# Fitting a nanobody to a bacterial peptidase

An arginine sits at the end of a short helix in a peptidase from Pseudomonadota, offering a charged tip for hydrogen bonds and a long stem for packing. That helix and a second, partly hydrophobic one form the site for our nanobody. Every structure and outcome here is computed, and none of these binders has been made or tested.

Target sequence: MIATIRHKGLRHLYERGETHGVSGDQIKRLRRILILLDNAASLDDLDAMPGMRLHPKTGDLKGMWSLSVTGNWRVVFRFDDGDVNDVDLLDYH

Starting nanobody: QVQLQESGGGLVQAGGSLRLSCAASGNILGINHMGWYRQAPGKEREFVAAIPYNGKPNYADSVKGRFTISRDNAKNTVYLQMNSLKPEDTAVYYCASILLGYWGQGTQVTVSS

Predicted complex (target, then binder):
Amino acid sequence: MIATIRHKGLRHLYERGETHGVSGDQIKRLRRILILLDNAASLDDLDAMPGMRLHPKTGDLKGMWSLSVTGNWRVVFRFDDGDVNDVDLLDYH
Amino acid sequence: QVQLQESGGGLVQAGGSLRLSCAASGNILGINHMGWYRQAPGKEREFVAAIPYNGKPNYADSVKGRFTISRDNAKNTVYLQMNSLKPEDTAVYYCASILLGYWGQGTQVTVSS
Repeated sequence: MIATIRHKGLRHLYERGETHGVSGDQIKRLRRILILLDNAASLDDLDAMPGMRLHPKTGDLKGMWSLSVTGNWRVVFRFDDGDVNDVDLLDYH
Repeated sequence: QVQLQESGGGLVQAGGSLRLSCAASGNILGINHMGWYRQAPGKEREFVAAIPYNGKPNYADSVKGRFTISRDNAKNTVYLQMNSLKPEDTAVYYCASILLGYWGQGTQVTVSS
């Protein structure tokens, strides 16, 4: 279950369904990611969806995971025993 | 795949109360985060209240202290208790699965002065 979200636009989408804080072409994908994160019991549940490309992060983001959104955009998060924290929406070049 | 059915709307005098209900059925994926929206004639749909499966409800500033969202998880039902109703609360009220981005058909609430 999602506990904390860093990205303001994504937090508003999750909490209130407000879409103006994220790109219109990402809304459908971000909703699918939020549903997946909110219902996942394990990392295997997160890796089951086509095109999600679950990756562990290294360096400054060690201990986090990423899922693909569109292009170079990623949702990053921490996952611990079904709890999802520090959810963020980042553009990686 | 999720079906949402609102009920409890109607006509009420200013200062009165109504309780809206929303029953969710079908595939329950994405109903952990439920809410209410409303749309008055000629206006954009606006957020009213949301409730996660566990945790604290969230309210629009315009309804704080007057409206209460609650849920019965055993029945997959969400409620909106609306007290101290004002004519400005007149709208079609929609139950929503916030994470799915779907709304029910809506129920009319009319508050007369």

Numbering runs sequentially along each chain, without an antibody scheme. In the starting model, nanobody Tyr37, Phe47, Asn58, Tyr59 and Ile98 surround that arginine, the target's Arg16. Substitutions always belong to the nanobody, and each candidate is compared with the template, the best design so far.

## 1. Positions 59, 100 and 101

With p.Tyr59Leu in CDR2 and p.Leu100Met and p.Gly101Leu in CDR3, the prediction stays level. Position 59 bonds to the target's Arg16 through its backbone, which leucine also provides. Met100 gives up leucine's contact with target Ile35, and Leu101 finds no lasting partner. The template stays.

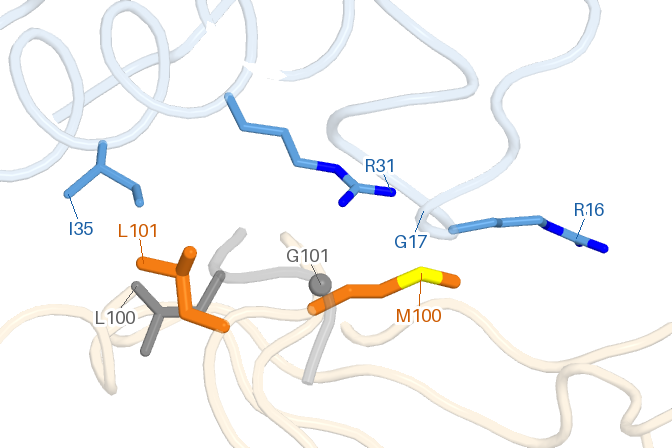
The p.Leu100Met and p.Gly101Leu substitutions near target Arg31 and Ile35, with old side chains gray, new ones orange and target residues blue. The close-ups each come from a single predicted structure, whose polar contacts are dashed; the text goes by what most predictions agree on, which may be fewer bonds.

## 2. Positions 33, 58 and 100

Combining p.His33Leu (CDR1), p.Asn58Lys (CDR2) and p.Leu100Phe (CDR3) puts this candidate behind in the prediction, without a reliable binding position. In the template, His33 hydrogen-bonds to the backbone of target Tyr14 and Glu15, and Asn58 to target Arg16. Leucine's side chain cannot make such bonds, and lysine may repel the arginine.

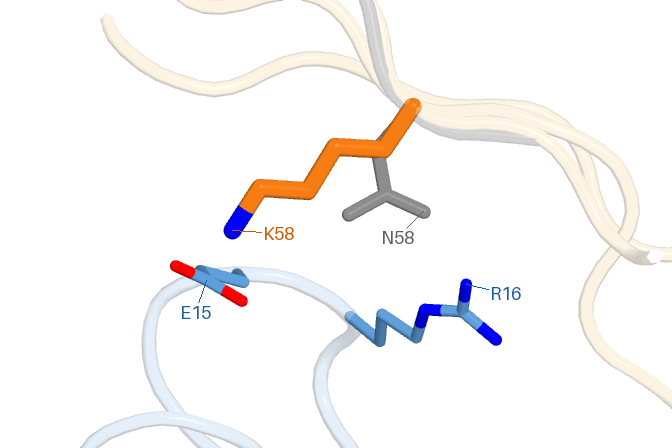
The p.Asn58Lys substitution, laid onto the template's pose, beside target Glu15 and Arg16.

## 3. Positions 32, 53 and 99

Together, p.Asn32Leu (CDR1), p.Tyr53Phe (CDR2) and p.Leu99Tyr (CDR3) come out about even. Tyr99 gains a hydrogen bond to the target's Asp38 and keeps leucine's contact with Ile35, though not with Tyr14. Meanwhile, position 32 loses its bond to target Asn39, and position 53 leaves target Met1. Gains and losses may cancel, and nothing is kept.

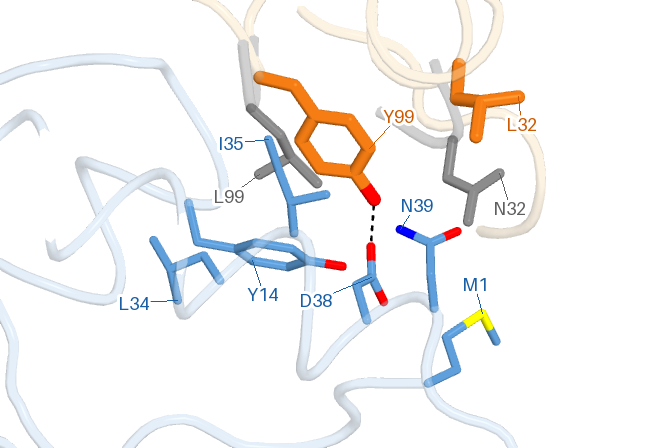
The p.Leu99Tyr and p.Asn32Leu substitutions with target Tyr14, Ile35, Asp38 and Asn39.

## 4. Positions 29, 32 and 33

Three CDR1 substitutions, p.Leu29Gly, p.Asn32Asp and p.His33Tyr, come out far behind, and the modelled placement becomes uncertain. Glycine removes the side chain that rested against the target's Ile35 and Asn39. Aspartate brings negative charge near target Asp38, and tyrosine may crowd the space histidine filled. Any of these could contribute.

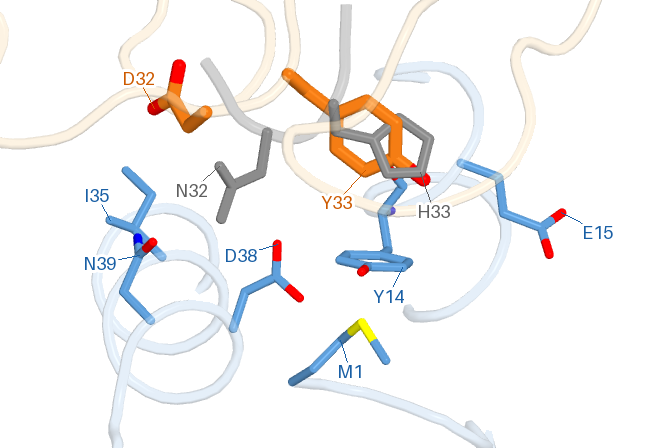
The p.His33Tyr and p.Asn32Asp substitutions near target Tyr14, Glu15, Asp38 and Asn39.

## 5. Positions 50, 58 and 100

The candidate carrying p.Ala50Val and p.Asn58Ala in CDR2 and p.Leu100Phe in CDR3 falls behind, with no dependable model of the complex. Valine adds bulk where alanine just grazed target Glu15, while Ala58 cannot reproduce asparagine's bond to target Arg16. Candidate 2 also replaced Asn58 and introduced Phe100, so their effects remain entangled.

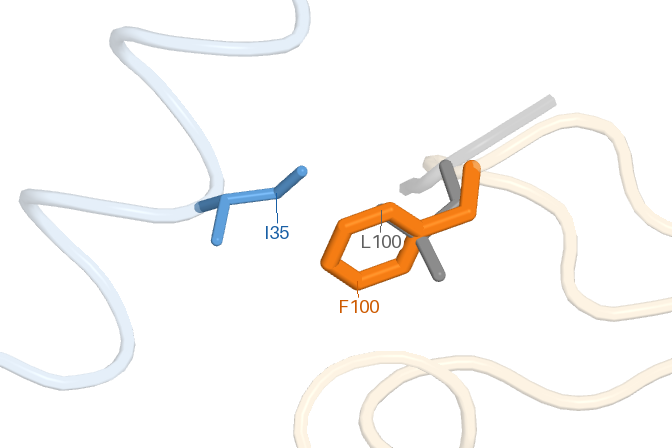
The p.Leu100Phe substitution beside target Ile35.

## 6. Positions 32, 33 and 99

With p.Asn32Thr and p.His33Arg in CDR1 and p.Leu99Phe in CDR3, the design lands far behind and has no trustworthy placement. All three original residues touched the target. The similarly aromatic Tyr99 was accommodated earlier, so suspicion leans toward CDR1, where a long arginine may not fit against the target's Tyr14 and Glu15.

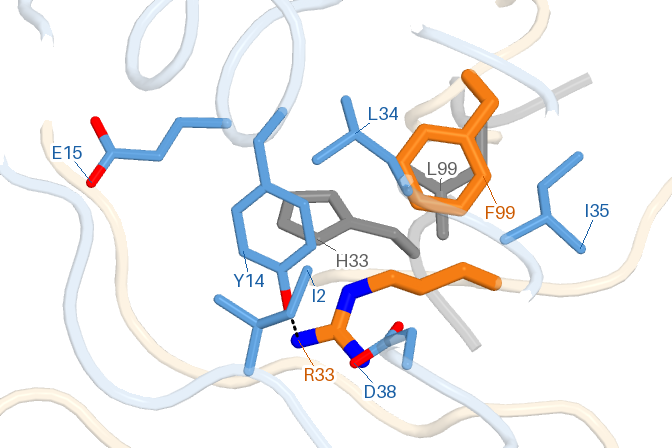
The p.Leu99Phe and p.His33Arg substitutions near target Tyr14, Glu15 and Ile35.

## 7. Position 99

On its own, p.Leu99Val in CDR3 makes little difference to the prediction. Valine still nestles against the target's Tyr14 and Ile35, suggesting that a smaller hydrophobic side chain can serve here. New backbone hydrogen bonds from nanobody positions 98 and 99 to target Arg31 bring no clear advantage, and leucine stays.

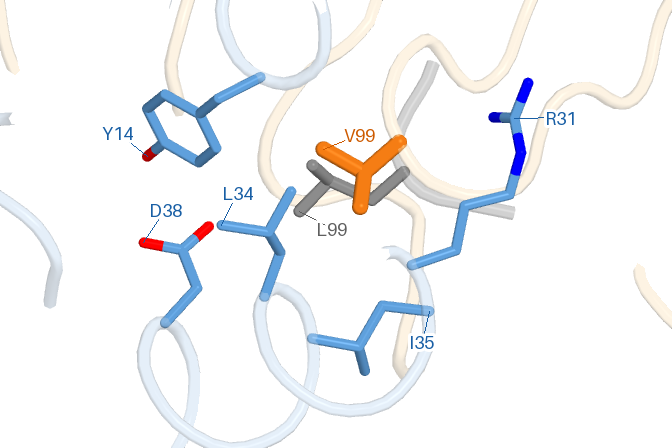
The p.Leu99Val substitution among target Tyr14, Arg31, Leu34 and Ile35.

## 8. Position 32

A single CDR1 substitution, p.Asn32Ser, comes out ahead in the prediction. Serine gives up asparagine's hydrogen bond to target Asn39 and only brushes Asp38. Nanobody His33 now bonds to target Tyr14 itself instead of its backbone, and Asn58 settles against target Arg16, although other contacts fade. The smaller residue may let its neighbors sit more comfortably. Ser32 enters the template.

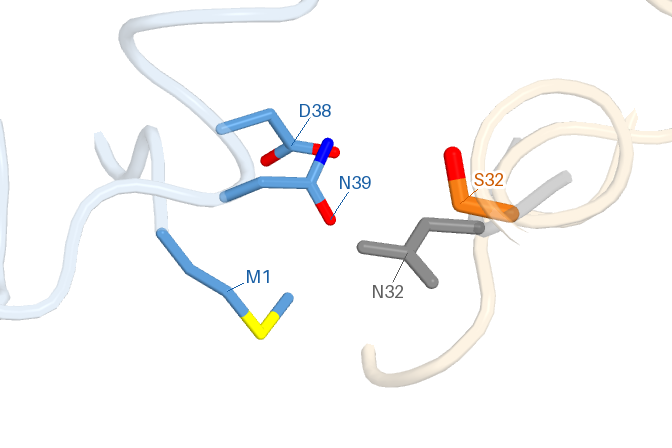
The p.Asn32Ser substitution beside target Asp38 and Asn39.

## 9. Position 33

Next door in CDR1, p.His33Asn alone comes out behind. Histidine both hydrogen-bonded to the target's Tyr14 and lay against it. Asparagine bonds to that residue's backbone but loses the packing, which plausibly explains the setback in this setting. The template keeps His33.

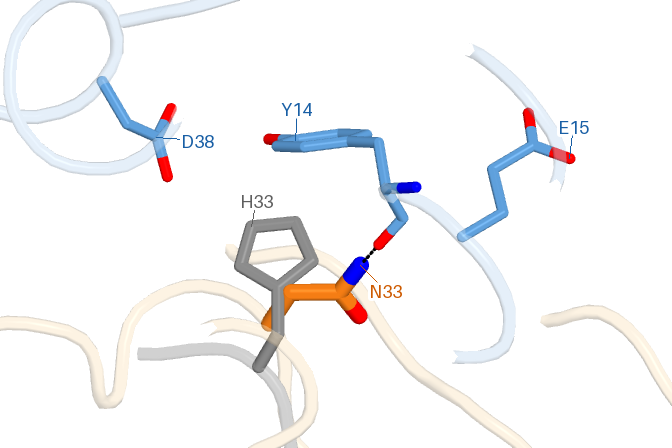
The p.His33Asn substitution near target Tyr14 and Glu15.

## 10. Positions 54, 100 and 101

Adding p.Asn54Arg in CDR2 with p.Leu100Tyr and p.Gly101Phe in CDR3 leaves the design behind. Arg54 retains the contact with target Met1, while Tyr100 and Phe101 lean on target Ile35 and Arg31, which their predecessors hardly reached. The contacts do not explain the loss, but show that more touching need not improve a prediction.

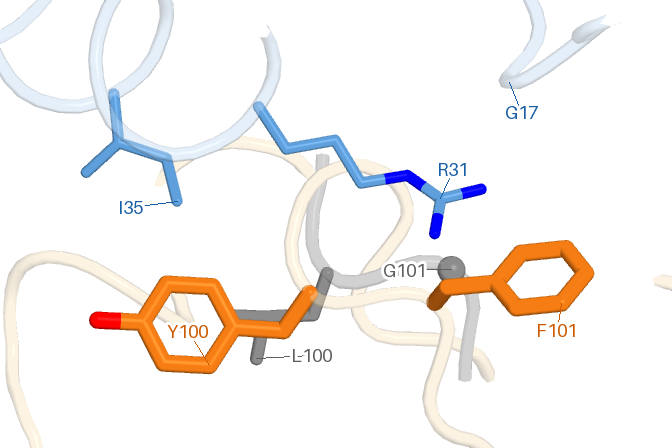
The p.Leu100Tyr and p.Gly101Phe substitutions with target Arg31 and Ile35.

## 11. Positions 33, 52 and 53

Here p.His33Asn in CDR1 joins p.Pro52Leu and p.Tyr53Arg in CDR2, and the candidate moves ahead. Neither old CDR2 residue held a lasting contact in the template. Now Leu52 rests against target Glu15, while Arg53 reaches target Met1 and forms a salt bridge and a hydrogen bond with target Asp38.

Asn33 again bonds to the backbone of target Tyr14, this time with packing too. Since it fell behind alone, the gain probably depends on one or both CDR2 changes. All three are carried forward.

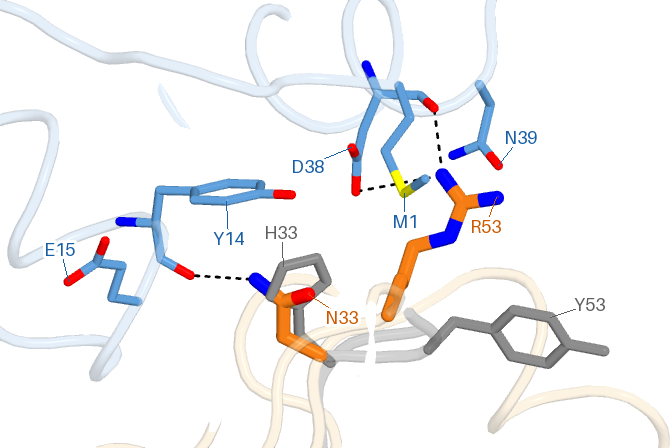
The p.His33Asn and p.Tyr53Arg substitutions with target Met1, Tyr14 and Asp38.

## 12. Positions 59, 98 and 99

The combination of p.Tyr59Glu in CDR2 with p.Ile98Ser and p.Leu99Arg in CDR3 comes out far behind, with no convincing docking. Ile98 covered the target's Glu15 and Arg16, and Leu99 sat among its Leu13, Tyr14, Leu34 and Ile35. Shrinking one hydrophobic side chain and forcing a charge into the other's greasy patch is a likely cause.

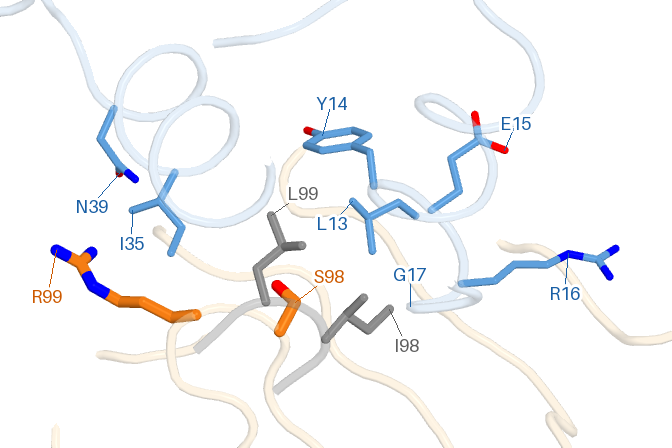
The p.Ile98Ser and p.Leu99Arg substitutions, laid onto the template's pose, near target Tyr14, Arg16 and Ile35.

## 13. Positions 30, 54 and 57

With p.Gly30Ser in CDR1 and p.Asn54Ser and p.Pro57Leu in CDR2, the candidate comes out ahead. Ser30 skims target Asn39, Ser54 loosens asparagine's contact with target Met1, and position 57 remains without a partner. These contacts offer no explanation, though replacing glycine and proline could alter loop shape. The template takes all three.

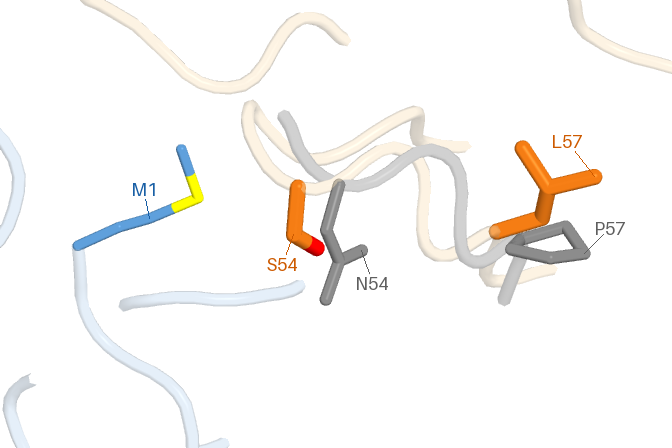
The p.Asn54Ser and p.Pro57Leu substitutions, with target Met1.

## 14. Positions 33, 52 and 99

Together, p.Asn33Met (CDR1), p.Leu52His (CDR2) and p.Leu99Val (CDR3) drop far behind, and the binding position is left unresolved. All three original residues touched the target's Tyr14. Valine was harmless in an earlier template, so likelier causes are methionine's inability to copy Asn33's hydrogen bond or a polar ring replacing Leu52.

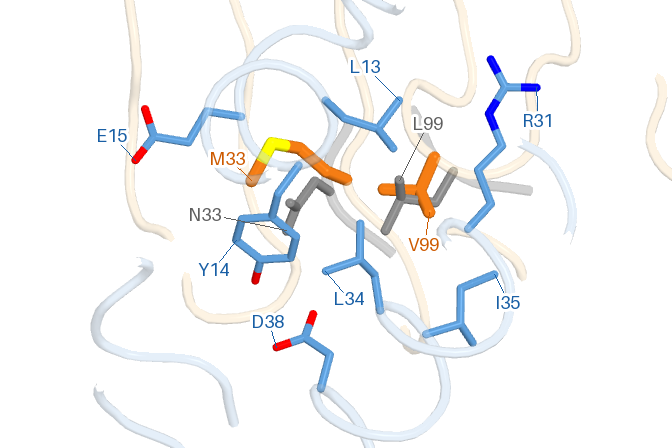
The p.Leu99Val and p.Asn33Met substitutions around target Tyr14, Leu34 and Ile35.

## 15. Position 56

The conservative CDR2 substitution p.Lys56Arg comes out level with the template. Lysine only grazed the target's Ala3, whereas arginine forms a salt bridge with its Glu15. Such a pair may gain little over each charge's interactions with water. Lys56 stays.

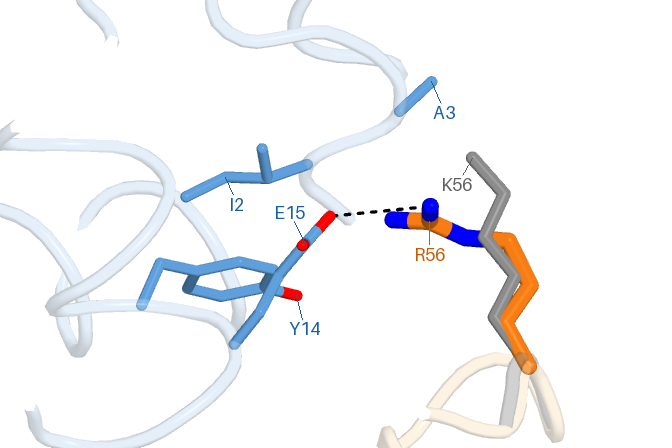
The p.Lys56Arg substitution near target Ala3 and Glu15.

## 16. Positions 52, 59 and 100

With p.Leu52Phe and p.Tyr59Trp in CDR2 and p.Leu100Met in CDR3, the design falls behind. Each new residue keeps its predecessor's contacts, but nanobody Asn33 no longer packs against target Tyr14, nor Asn58 against target Arg16. The larger rings may nudge those neighbors out of place.

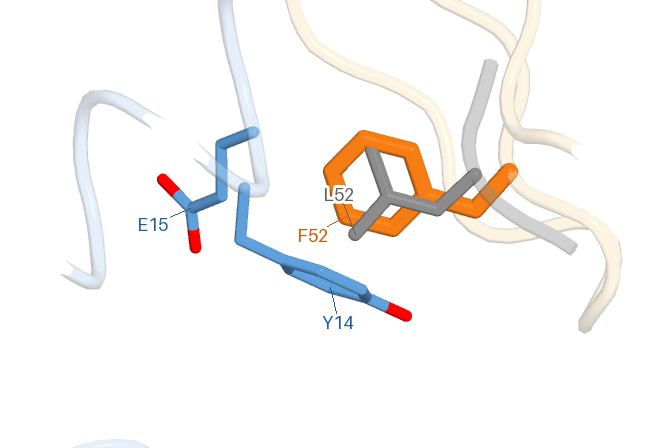
The p.Leu52Phe substitution beside target Tyr14 and Glu15.

## 17. Positions 33, 99 and 100

Putting p.Asn33Tyr in CDR1 alongside p.Leu99Tyr and p.Leu100Val in CDR3 sends the candidate far behind, without a credible placement. Two large rings replace residues that both touched target Tyr14, and may compete for room. Valine also shortens the side chain that met target Ile35.

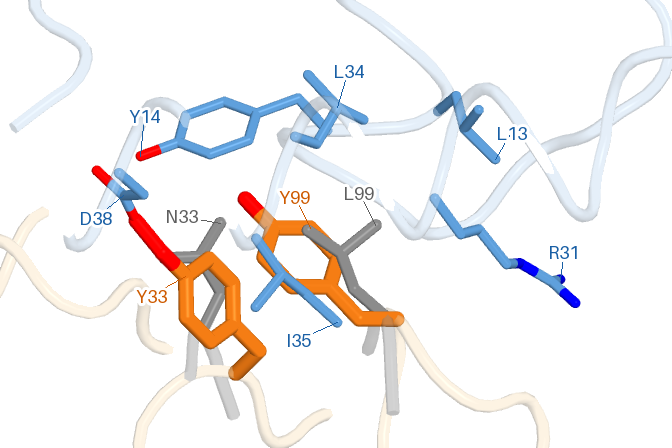
The p.Leu99Tyr and p.Asn33Tyr substitutions near target Tyr14, Leu34 and Ile35.

## 18. Positions 29, 31 and 100

The set of p.Leu29Val and p.Ile31Lys in CDR1 and p.Leu100Glu in CDR3 comes out ahead in the prediction. Position 29 stays clear of the target, position 31 loses its backbone bond to target Asn39, and Glu100 keeps leucine's contact with target Ile35. Nanobody Arg53 even loses its salt bridge. The contacts leave the gain unexplained, though charged residues may suit the interface's watery rim. All three are kept.

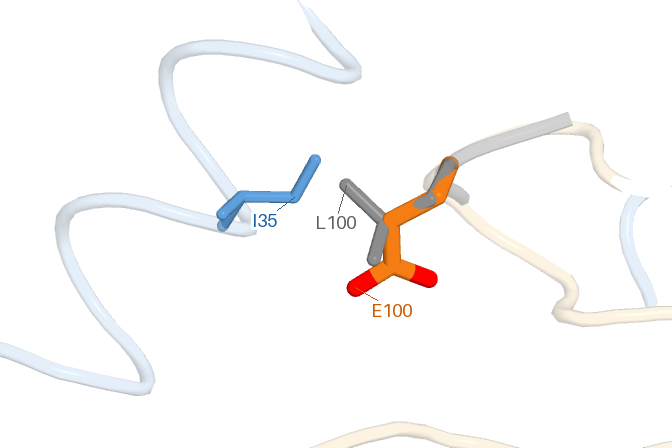
The p.Leu100Glu substitution beside target Ile35.

## What this target wants

Candidate 18 is the best design overall, far ahead of the starting nanobody in the prediction and with a confidently modelled interface.

Final nanobody: QVQLQESGGGLVQAGGSLRLSCAASGNIVSKSNMGWYRQAPGKEREFVAAILRSGKLNYADSVKGRFTISRDNAKNTVYLQMNSLKPEDTAVYYCASILEGYWGQGTQVTVSS

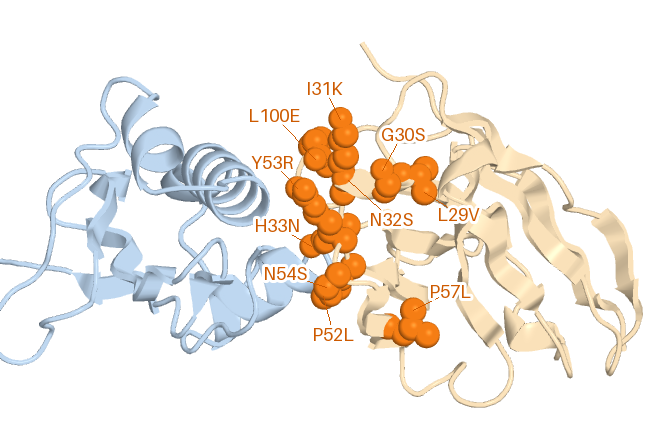
The whole final complex, with the target pale blue, the nanobody pale orange and side chains that differ from the start as orange spheres.

The predictions favor keeping the cradle around the target's Arg16. Framework Tyr37 bonds to its backbone, Phe47 and Ile98 supply hydrophobic packing, and Asn58 and the backbone of position 59 add hydrogen bonds. Nanobody position 99 suits an aliphatic side chain against target Tyr14, Leu34 and Ile35, while position 100 can be charged.

They also favor a small serine at nanobody position 32 and a compact hydrogen-bonding residue at 33. Asparagine serves there when accompanied by Leu52, against target Glu15, and Arg53, which ends up hydrogen-bonded to target Asn39 and the backbone of Asp38.

The changes to avoid are long or bulky replacements at 33, loss of Asn58, and polar or charged residues at 98 and 99, although each was tried only in combination. An extra salt bridge or aromatic contact is no guarantee of better predicted binding.